# An antibody against bovine oocyte-expressed protein homolog

An arginine at the end of a short helix is the landmark of this site on the oocyte-expressed protein homolog of cattle (Bos taurus). Near it lie a loop and a face of strands bearing hydrophobic and acidic side chains. The binder is an antibody Fv. All structures and binding outcomes here are computed, and none has been measured.

Target sequence: MVDNAGDYEARGDRLLGFPLPSPRVRIRPWWFPAQELRNPLVFFLEAWLADLIFGPDRALVPEMEWMSQALLMVDAVDAGNLVEVTVFARPAVQRQVKSVLLSQASVHREQRARAEKMEQLEEFLKAQAPGPQVPQHPVA

Starting antibody: VH: QVQLVQSGAEVKKPGASVKVSCKASGYTFTKSITNWVRQAPGQGLEWMGEILPRMGVPYYDEKFQGRVTMTRDTSISTAYMELSRLRSDDTAVYYCARKSIYDGDGLDYWGQGTTVTVSS VL: DIQMTQSPSFLSASVGDRVTITCRASQSVDNDLAWYQQKPEKAPKRLIYKASTLQSGVPSRFSGSGSGTEFTLTISSLQPEDFATYYCQQDYDDPYTFGQGTKLEIK

Co-folded model of the target and the binder:
């Protein structure tokens, strides 16, 4: 649910009672052509995927940028259930980076779905466990 | 609502400079591109340049290179365009406009315009 | 620079007429083209983007078509409030040039 109203970058990582920082102003790396800052590609991922794909505190992003020759920004979105991914690169590179990231997201979603099904099986088997044995004779 | 509010009209002498401000509201200023377009009296629209507010990177039409400076202050969601060494043919209405990265291309919201008159 | 040439430069038509304005680019701009309406003493207003997508709040009598180098803006039934100057703009490669404009007068 992203529109062109309001500032919602500061809310995705909000801790209770503490204001979150504004999105950082970023200096263009010397190796990145200024012309490729135009017309970035924007898409969204579930927030729980961010640490899995980009590492905690986006630690993997610099290496991903170098390997892809793109700039990546990952911003929290209002209410914190999504992250907004912005890809600065030539259009073909933008599409390739998005395709790779969506592929990784799909792998993680499948892994989570399988884990949930296994948890459901465990819960089902616990519910089928025999009840406590009724004592043969009341004491007293 | 998306809104761009520009500074008031200016009267300048040749050789002076003018700095026009453009305050954005109703959208995330750093998630858009701010464009500047001018229109001389009785003439068409002329693209001057744009600035990416998040990185502060401007792009100018070659015609204005060396005379125009586009900047912004992200803390107050305001873009600026400064034109130096003014000439009489710089008399125009100067517009700021937003290019959204979400809603297609072109300039979807425009400021009200700032009239700059250059006369001796 | 990509030159944008509009035709006609001036058009006079009656209320209810169908009018067509053409915009030609000196090289392909794919579908990166927008159309604007500007009334006297007012800022331009975007009508169409991506060559054919109608801006929210714009009457459905306005439509756009074309790709590559040739584009049209059509007003299917001209209304009195459509008196204005119309501009195309390519957003493919900087400088993001405008056409010279088409002044539409209602008879």
């Amino acid at each position: 649910m992203v529109d062109n109203a309001g500032d919602y970058e500061a809310r995705g990582d909000r801790l209770l009672g503490f204001p979150l920082p504004s999105p950082r102003v970023r200096i263009r790396p010397w190796w990145f052509p200024a012309q490729e800052l135009r017309n970035p590609l924007v898409f969204f991922l579930e927030a729980w995927l961010a640490d899995l794909i980009f590492g905690p505190d986006r630690a993997l992003v610099p290496e991903m940028e170098w390997m892809s020759q793109a700039l990546l920004m990952v911003d929290a979105v209002d209410a914190g259930n999504l992250v907004e991914v912005t890809v600065f690169a030539r259009p073909a590179v933008q599409r390739q980076v998005k395709s790779v990231l969506l592929s990784q997201a799909s792998v993680h979603r499948e892994q989570r779905a399988r884990a949930e099904k296994m948890e459901q099986l465990e819960e089902f088997l616990k519910a089928q466990a025999p009840g406590p044995q009724v004592p043969q004779h009341p004491v007293a | 609502q998306v809104q761009l509010v520009q500074s008031g009209a200016e009267v300048k002498k040749p050789g002076a400079s003018v700095k026009v401000s453009c305050k954005a509201s109703g959208y995330t200023f750093t998630k858009s591109i701010t464009n500047w377009v001018r229109q001389a009296p009785g003439q068409g629209l002329e693209w001057m340049g744009e600035i990416l507010p998040r990185m502060g990177v401007p792009y100018y039409d070659e015609k204005f290179q060396g005379r125009v400076t586009m900047t912004r202050d992200t803390s107050i969601s305001t873009a600026y365009m400064e034109l130096s060494r003014l000439r009489s043919d710089d008399t125009a209405v100067y517009y700021c406009a937003r290019k959204s990265i979400y809603d297609g291309d072109g300039l979807d919201y425009w400021g009200q315009g700032t009239t700059v008159t250059v006369s001796s | 620079d990509i030159q944008m040439t509009q035709s006609p430069s001036f058009l006079s038509a009656s209320v209810g007429d169908r009018v067509t304005i053409t915009c030609r680019a000196s090289q392909s701009v794919d579908n990166d083209l927008a159309w604007y309406q500007q009334k006297p003493e007012k800022a331009p207003k975007r009508l169409i983007y991506k060559a054919s997508t109608l801006q929210s709040g714009v009457p459905s009598r306005f439509s756009g078509s074309g790709s590559g180098t040739e584009f049209t803006l059509t007003i299917s039934s001209l209304q009195p409030e459509d008196f204005a100057t119309y501009y195309c703009q390519q957003d493919y490669d900087d400088p993001y040039t405008f056409g010279q404009g088409t002044k539409l007068e209602i008879k």

Antibody residues carry H: for the heavy chain or L: for the light chain, and target residues have no prefix. Numbering runs sequentially along each chain. Each design is made from, and compared with, the best so far, called the incumbent.

At the start, the landmark Arg38 forms salt bridges with H:Glu50 and L:Asp94 and a hydrogen bond with L:Tyr96. CDR-H2 covers Leu37, Leu71, Met73 and Phe88, while CDR-H3 rests on Pro40 and Val42.

## CDR-H2 and the hydrophobic patch

What happens when H:Glu50Trp replaces an acid in CDR-H2 with a large aromatic ring? Predicted binding is much stronger, and this design becomes the incumbent. The salt bridge to Arg38 is gone, but tryptophan lies against both Arg38 and Leu37. The pose shifts: H:Ile33 reaches Arg38, H:Leu52 meets Phe88 and H:Val57 meets Arg28, while H:Tyr59 leaves Ala34 and Arg38. Covering this helix with a broad ring seems worth more than the lost charge pair.

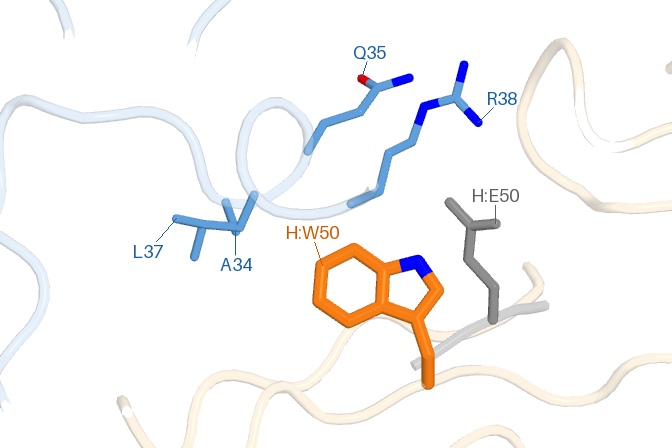
H:Glu50Trp beside Leu37 and Arg38, with the old side chain in gray, the new one in orange and target residues in blue. Each close-up shows one of several predicted models, with close polar atoms joined by dashes; the text follows the consensus of the predictions, so the two can differ.

How does the antibody fare with H:Thr28His in CDR-H1 and H:Met55Tyr in CDR-H2? It is predicted to bind far worse, and no reliable pose emerges. In the incumbent, H:Thr28 only grazes Pro23, whereas H:Met55 nestles among Arg26, Arg28, Leu37, Leu71, Met73 and Phe88. The crowded methionine site is the likelier source of trouble, though this pair alone cannot establish that.

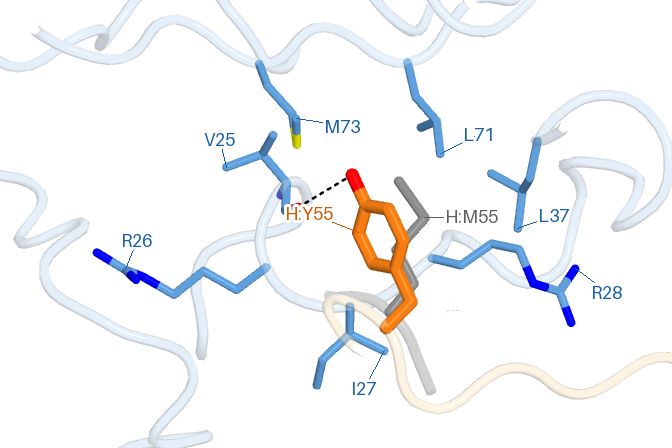
H:Met55Tyr with the target's Arg26, Arg28, Leu37, Leu71 and Met73.

What about H:Met55Trp with H:Tyr59His, both in CDR-H2? Predicted affinity falls steeply. The mutations remove the methionine from its hydrophobic patch and the tyrosine from its place against Gln35. The resulting complex is too uncertain for new contacts to be read. A rigid indole may not fit where a flexible chain does, but the two effects are not separated.

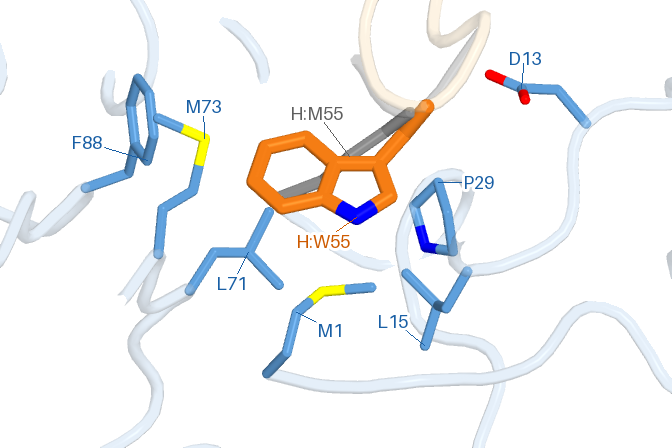
H:Met55Trp, with the old binder laid onto the new pose and target residues including Leu71, Met73 and Phe88.

What does H:Arg54His do in the same loop? Predicted binding is weaker. Histidine keeps the arginine's hydrogen bonds to the backbone of Arg24 and Arg26 and still touches Met73. It adds packing against Val25 and Arg26, but loses Pro23 and the salt bridge to Asp75. Its shorter reach and largely neutral ring may both contribute.

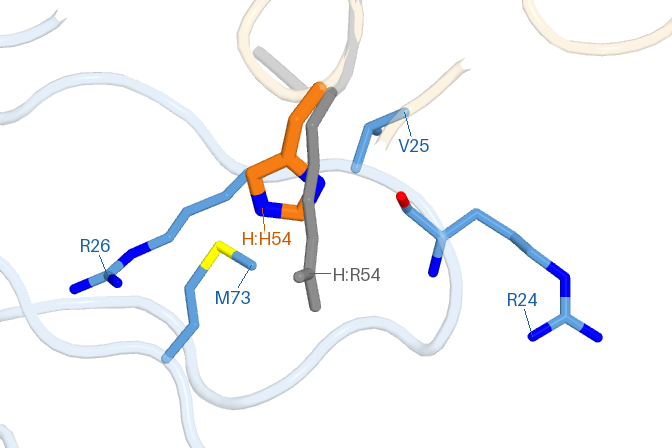
H:Arg54His near Arg24, Val25, Arg26 and Met73, with the old binder laid onto the new pose.

How does H:Met55Tyr behave on its own? It is computed to be highly unfavorable, and the antibody cannot be placed with confidence. This mutation is therefore enough to cause a large loss without any change at H:Thr28. The patch around Leu37, Leu71 and Phe88 probably suits a slender, bendable side chain better than a ring with a polar tip.

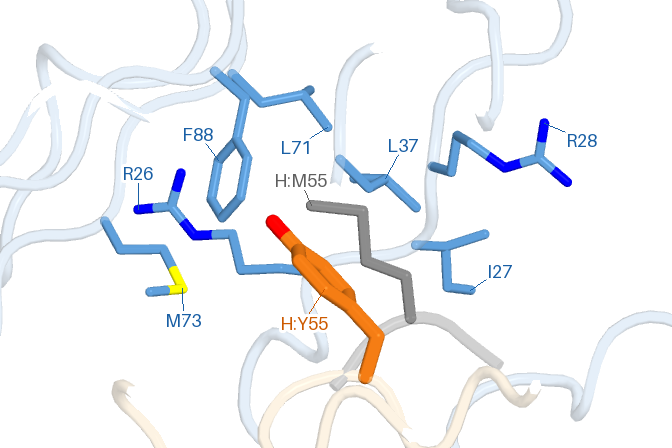
H:Met55Tyr among Arg26, Arg28, Leu37, Leu71, Met73 and Phe88.

## The heavy chain along the target's loops and helix

Does it matter if H:Lys99Arg exchanges one positive side chain for another in CDR-H3? The result is expected to be a weaker binder. Lysine only brushes Arg38 and Asn39, while arginine lies against Asn39 and hydrogen-bonds to it. Elsewhere, H:Arg54 loses its hydrogen bonds to the backbone of Arg24 and Arg26, so the local gain may come at the cost of seating CDR-H2.

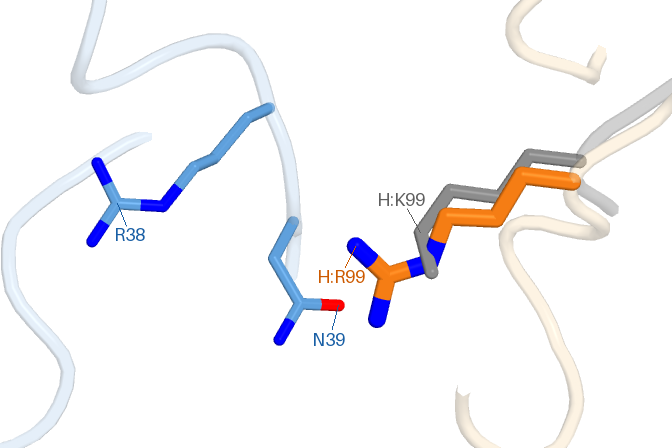
H:Lys99Arg next to Arg38 and Asn39.

What follows from combining H:Thr30Ile in CDR-H1 with H:Tyr59Gln in CDR-H2? Predicted affinity rises, and both mutations join the incumbent. Where threonine hardly reaches Pro23, isoleucine rests on Pro23 and Val25, a natural match of nonpolar surfaces. Glutamine keeps the tyrosine's contact with Gln35 and adds Ala34. H:Lys31 also gains packing against Asp75, while L:Asp94 loses its salt bridge to Arg38. The credit belongs to the pair, since neither is tested alone.

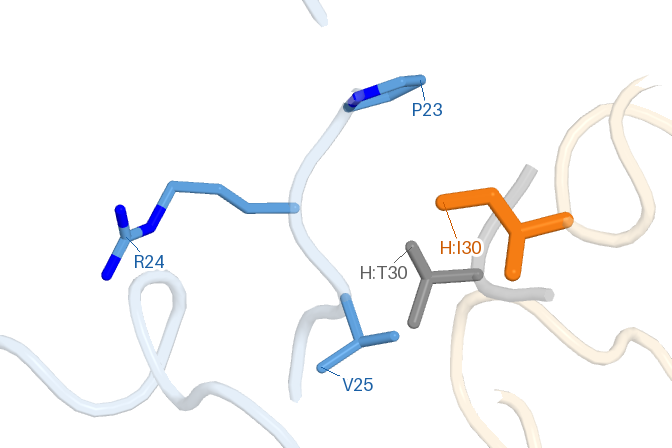
H:Thr30Ile beside Pro23, Arg24 and Val25.

What is the effect of H:Met55Leu, which keeps this CDR-H2 position nonpolar and similar in size? The design is predicted to bind worse. Leucine retains Arg26, Arg28 and Leu37 but no longer reaches Leu71 or Phe88 on the strands, and H:Ile33 comes away from Arg38. Methionine's longer, unbranched shape appears to matter as well as its hydrophobicity.

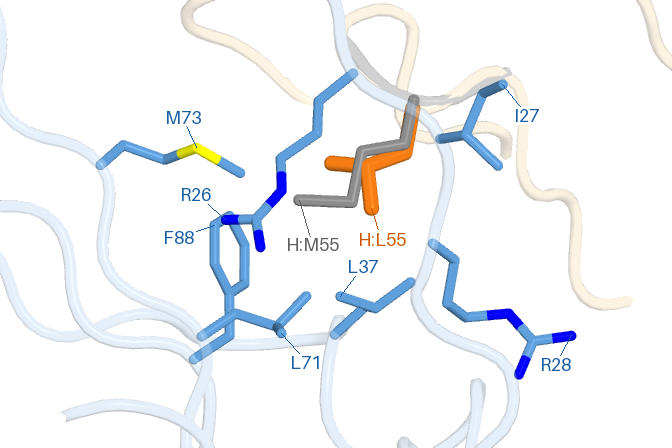
H:Met55Leu with Arg26, Arg28, Leu37, Leu71 and Phe88.

How do H:Ile30Leu in CDR-H1 and H:Leu52His in CDR-H2 perform together? Predicted binding is much weaker. Both positions keep their partners: Pro23 and Val25 for the first, Leu37 and Phe88 for the second. Contacts elsewhere are reshuffled, with Arg38 losing H:Ile33 and a hydrogen bond from the backbone of L:Tyr92. Placing polar histidine on a hydrophobic surface may be costly, but the contacts do not clearly explain so large a drop.

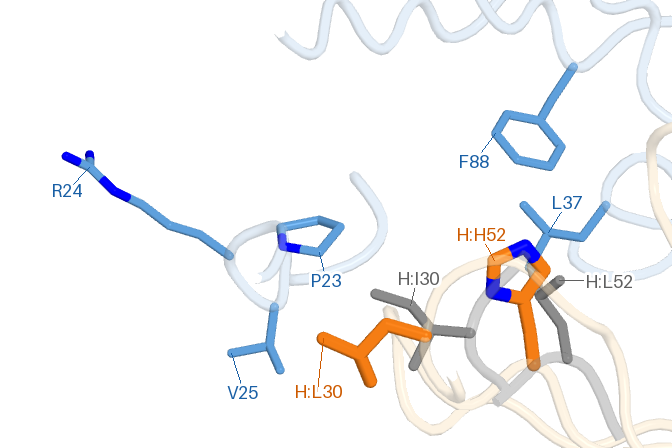
H:Ile30Leu and H:Leu52His with Pro23, Val25, Leu37 and Phe88.

What if H:Ile30Arg brings a charge into CDR-H1? Predicted affinity falls sharply, leaving no trustworthy model of the complex. Isoleucine offers Pro23 and Val25 a compact nonpolar partner. A long, charged side chain plausibly suits them poorly, especially on a loop that already carries Arg24 and Arg26.

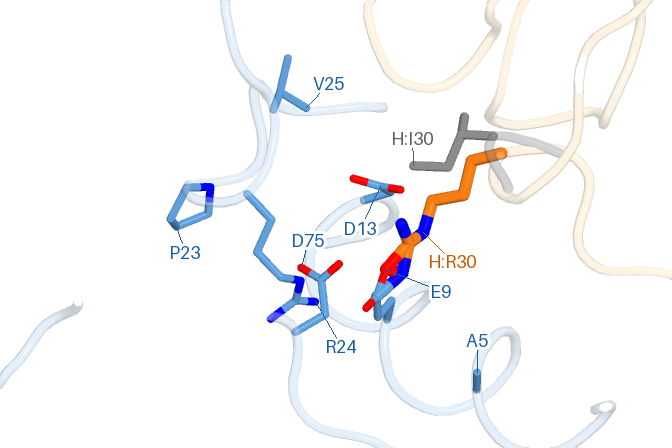
H:Ile30Arg with target residues including Pro23, Arg24, Val25 and Asp75.

What happens when H:Trp50Gln and H:Val57Trp move the tryptophan along CDR-H2? The exchange is computed to be strongly unfavorable. H:Gln50 scarcely meets Leu37 and gives up the ring's packing on Arg38. H:Trp57 keeps the valine's contacts with Arg28 and Leu37, drops Ala34, and adds Ile27, Leu71 and Arg26, including a hydrogen bond to that arginine's backbone. The pose shifts, and H:Ile30 leaves Pro23 and Val25. The new contacts apparently cannot repay these losses, though either mutation could be responsible.

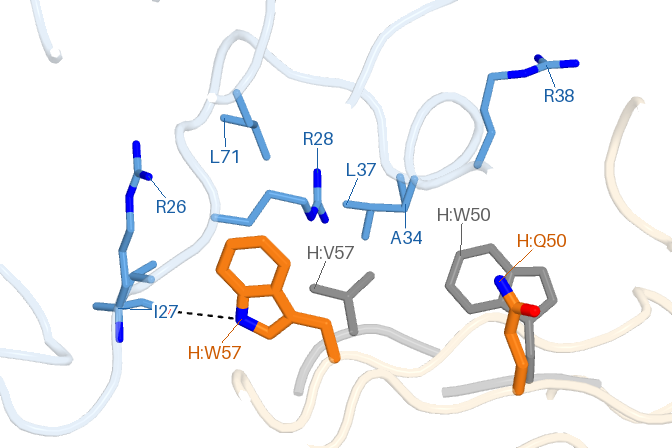
H:Val57Trp and H:Trp50Gln with Arg26, Ile27, Arg28, Leu37, Arg38 and Leu71.

## The strand face, from Asp75 to Val42

What comes of removing charges with H:Arg54Met in CDR-H2 and L:Asp93Gln in CDR-L3? Predicted binding is about the same, so the incumbent stays. Methionine loses the Asp75 salt bridge and the hydrogen bond to Arg24, but keeps Met73 and the backbone pairing with Arg26, and adds Phe88. L:Gln93 gives up a salt bridge to Arg38. New packing may offset the lost charge pairs, although opposing effects of the two mutations cannot be excluded.

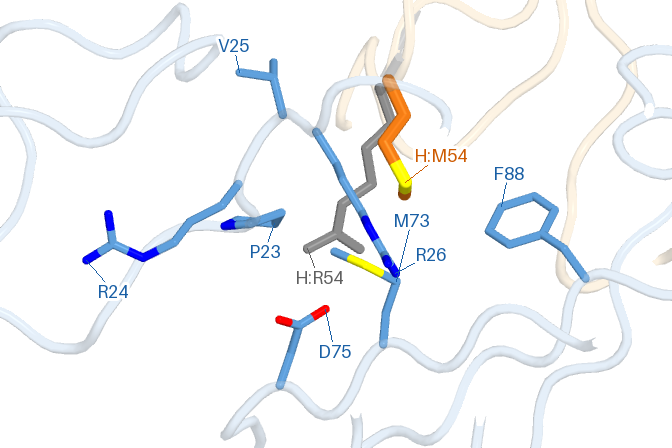
H:Arg54Met near Arg24, Arg26, Met73, Asp75 and Phe88.

How does a smaller ring, H:Tyr102His, serve in CDR-H3? This design is expected to be a weaker binder. Histidine still touches Val42 and hydrogen-bonds to Glu84, but lacks the tyrosine's packing against that glutamate. Hydrogen bonds to Asn39 appear elsewhere, while CDR-H1 loses contacts with Pro23 and Val25. The larger ring seems to supply coverage that the hydrogen bond alone does not replace.

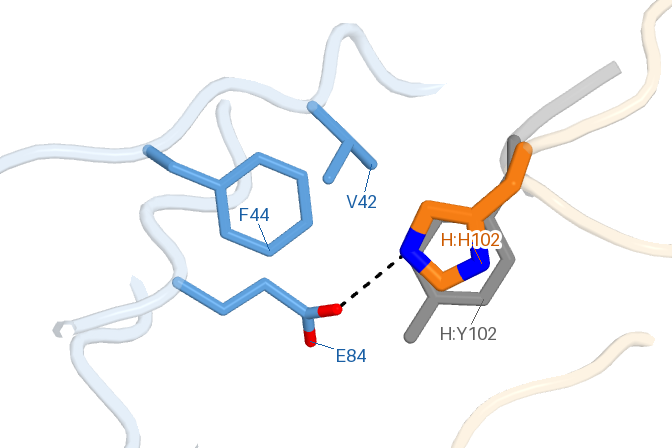
H:Tyr102His beside Val42, Phe44 and Glu84.

Does an exchange of isomers at the neighboring position, H:Ile101Leu, make a difference? Predicted affinity falls. Either side chain sits on Pro40 and Val42, and H:Lys99 even gains contact with Asn39, so the contacts do not explain the result. Isoleucine's branch near the backbone may simply fit this spot more closely.

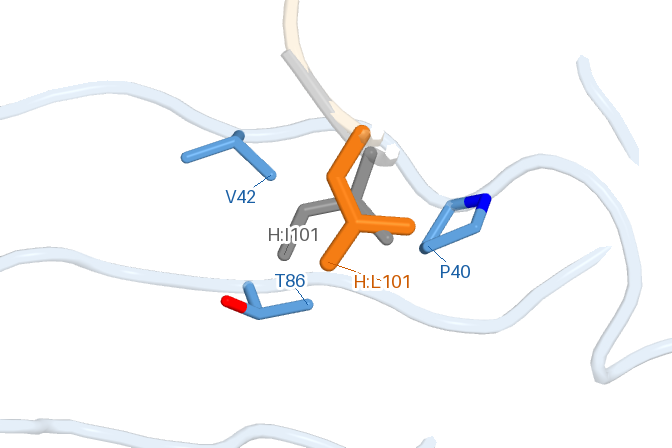
H:Ile101Leu with Pro40, Val42 and Thr86.

What if H:Arg54Gly removes a CDR-H2 side chain altogether? The antibody is predicted to bind far worse. The backbone pairing with Arg26 survives, but the position's links to Arg24, Met73 and Asp75 disappear. Glycine may also loosen the loop. Taken with the histidine and methionine designs, this suggests that a long side chain matters here, perhaps more than the charge itself.

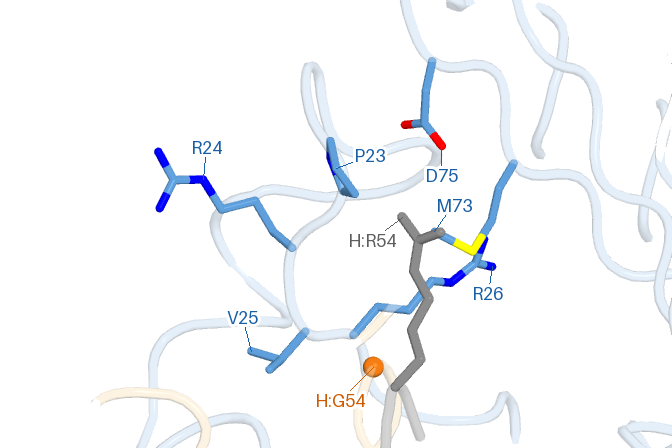
H:Arg54Gly near Arg24, Arg26, Met73 and Asp75.

## CDR-L3 and the helix bearing Arg38

How does H:Lys99Arg in CDR-H3 fare alongside L:Asp93Ser in CDR-L3? Predicted affinity is essentially unchanged, and neither mutation is kept. Arginine again contacts and hydrogen-bonds to Asn39. Serine loses the aspartate's salt bridge to Arg38, but L:Asp94 forms one instead, suggesting that neighboring acids can cover for each other. The incumbent has changed since H:Lys99Arg was tried alone, so the milder outcome cannot be assigned to serine.

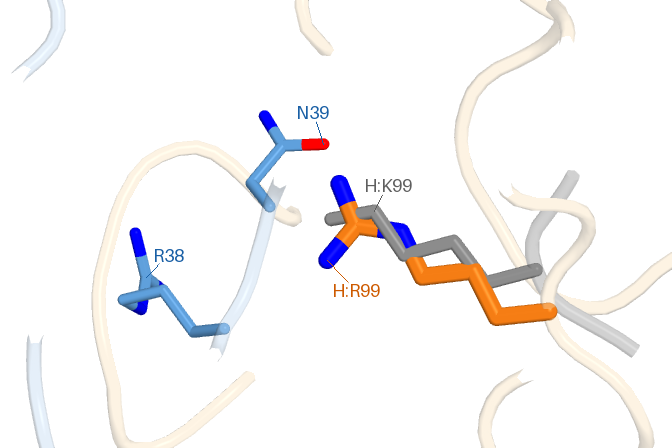
H:Lys99Arg with the target's Arg38 and Asn39.

What does L:Tyr96Gln do in CDR-L3? Predicted binding is stronger, making this design the incumbent. Although the tyrosine hydrogen-bonds to Arg38 in the starting antibody, by now it only skims that residue, as does glutamine. The changes lie nearby: L:Asp91 gains a salt bridge to Arg38, and L:Asp94 settles against it. Removing the ring may let Arg38 engage the acidic loop more closely, even though it loses H:Ile33 and comes near the like charge of H:Lys99.

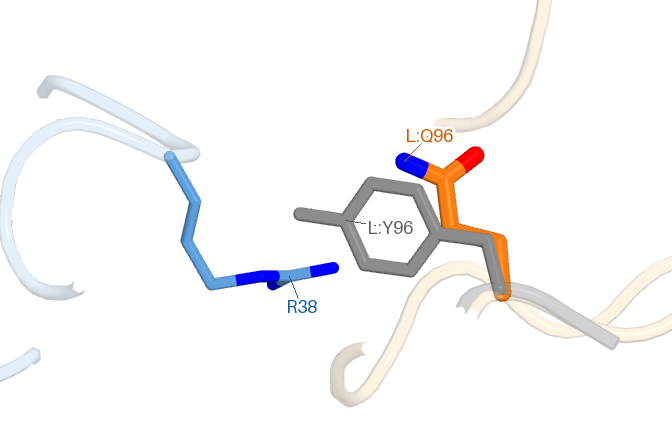
L:Tyr96Gln next to Arg38.

What is the effect of a small nonpolar side chain in CDR-H2, as in H:Gln59Val? Predicted binding holds about level, and glutamine stays. Valine keeps Ala34 but loses Gln35, while H:Ile33 returns to Arg38 and H:Lys99 hydrogen-bonds to that arginine's backbone. Glutamine's amide does not appear essential here.

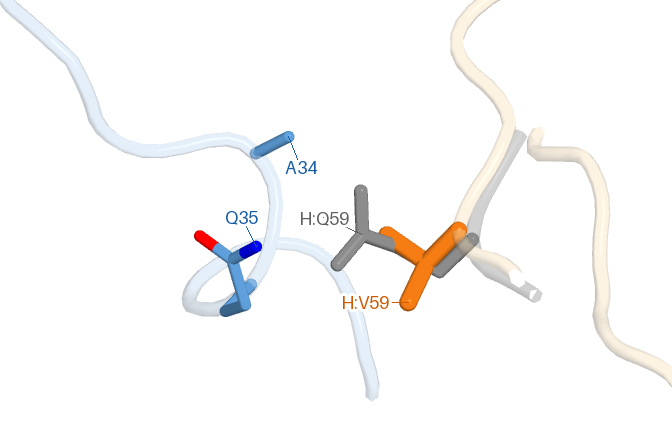
H:Gln59Val beside Ala34 and Gln35.

## The whole interface

The best design carries H:Thr30Ile, H:Glu50Trp, H:Tyr59Gln and L:Tyr96Gln. It is predicted to bind far better than the starting antibody, and its interface is modelled with confidence.

Final antibody: VH: QVQLVQSGAEVKKPGASVKVSCKASGYTFIKSITNWVRQAPGQGLEWMGWILPRMGVPQYDEKFQGRVTMTRDTSISTAYMELSRLRSDDTAVYYCARKSIYDGDGLDYWGQGTTVTVSS VL: DIQMTQSPSFLSASVGDRVTITCRASQSVDNDLAWYQQKPEKAPKRLIYKASTLQSGVPSRFSGSGSGTEFTLTISSLQPEDFATYYCQQDYDDPQTFGQGTKLEIK

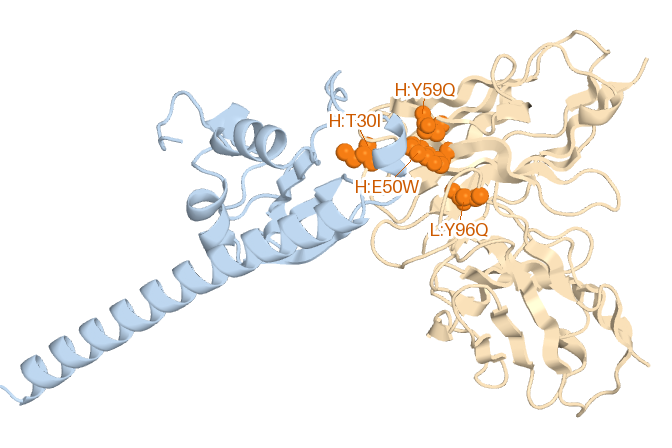
The final complex, with the target in pale blue, the antibody in pale orange and side chains that differ from the start as orange spheres.

Around Arg38, the predictions favor a broad aromatic surface from H:Trp50, which also covers Leu37, with salt bridges supplied by the aspartates of CDR-L3. In that loop they prefer L:Gln96 to tyrosine. On the hydrophobic patch they favor flexible H:Met55, which reaches Leu71 and Phe88, next to a long side chain such as H:Arg54 lying on Met73.

Toward the edges, they favor H:Ile101 and H:Tyr102 over Pro40, Val42 and Glu84. Nonpolar H:Ile30 suits Pro23 and Val25, although its gain is seen only together with H:Gln59, where valine does about as well.

The predictions argue against aromatic rings or leucine in place of H:Met55, histidine or glycine in place of H:Arg54, and arginine in place of H:Ile30. Polar replacements for H:Trp50 and H:Leu52 also look risky, on evidence from paired mutations only. Overall, they favor side chains that fit the nonpolar surfaces while leaving neighboring loops seated, and an added hydrogen bond is no guarantee of a gain.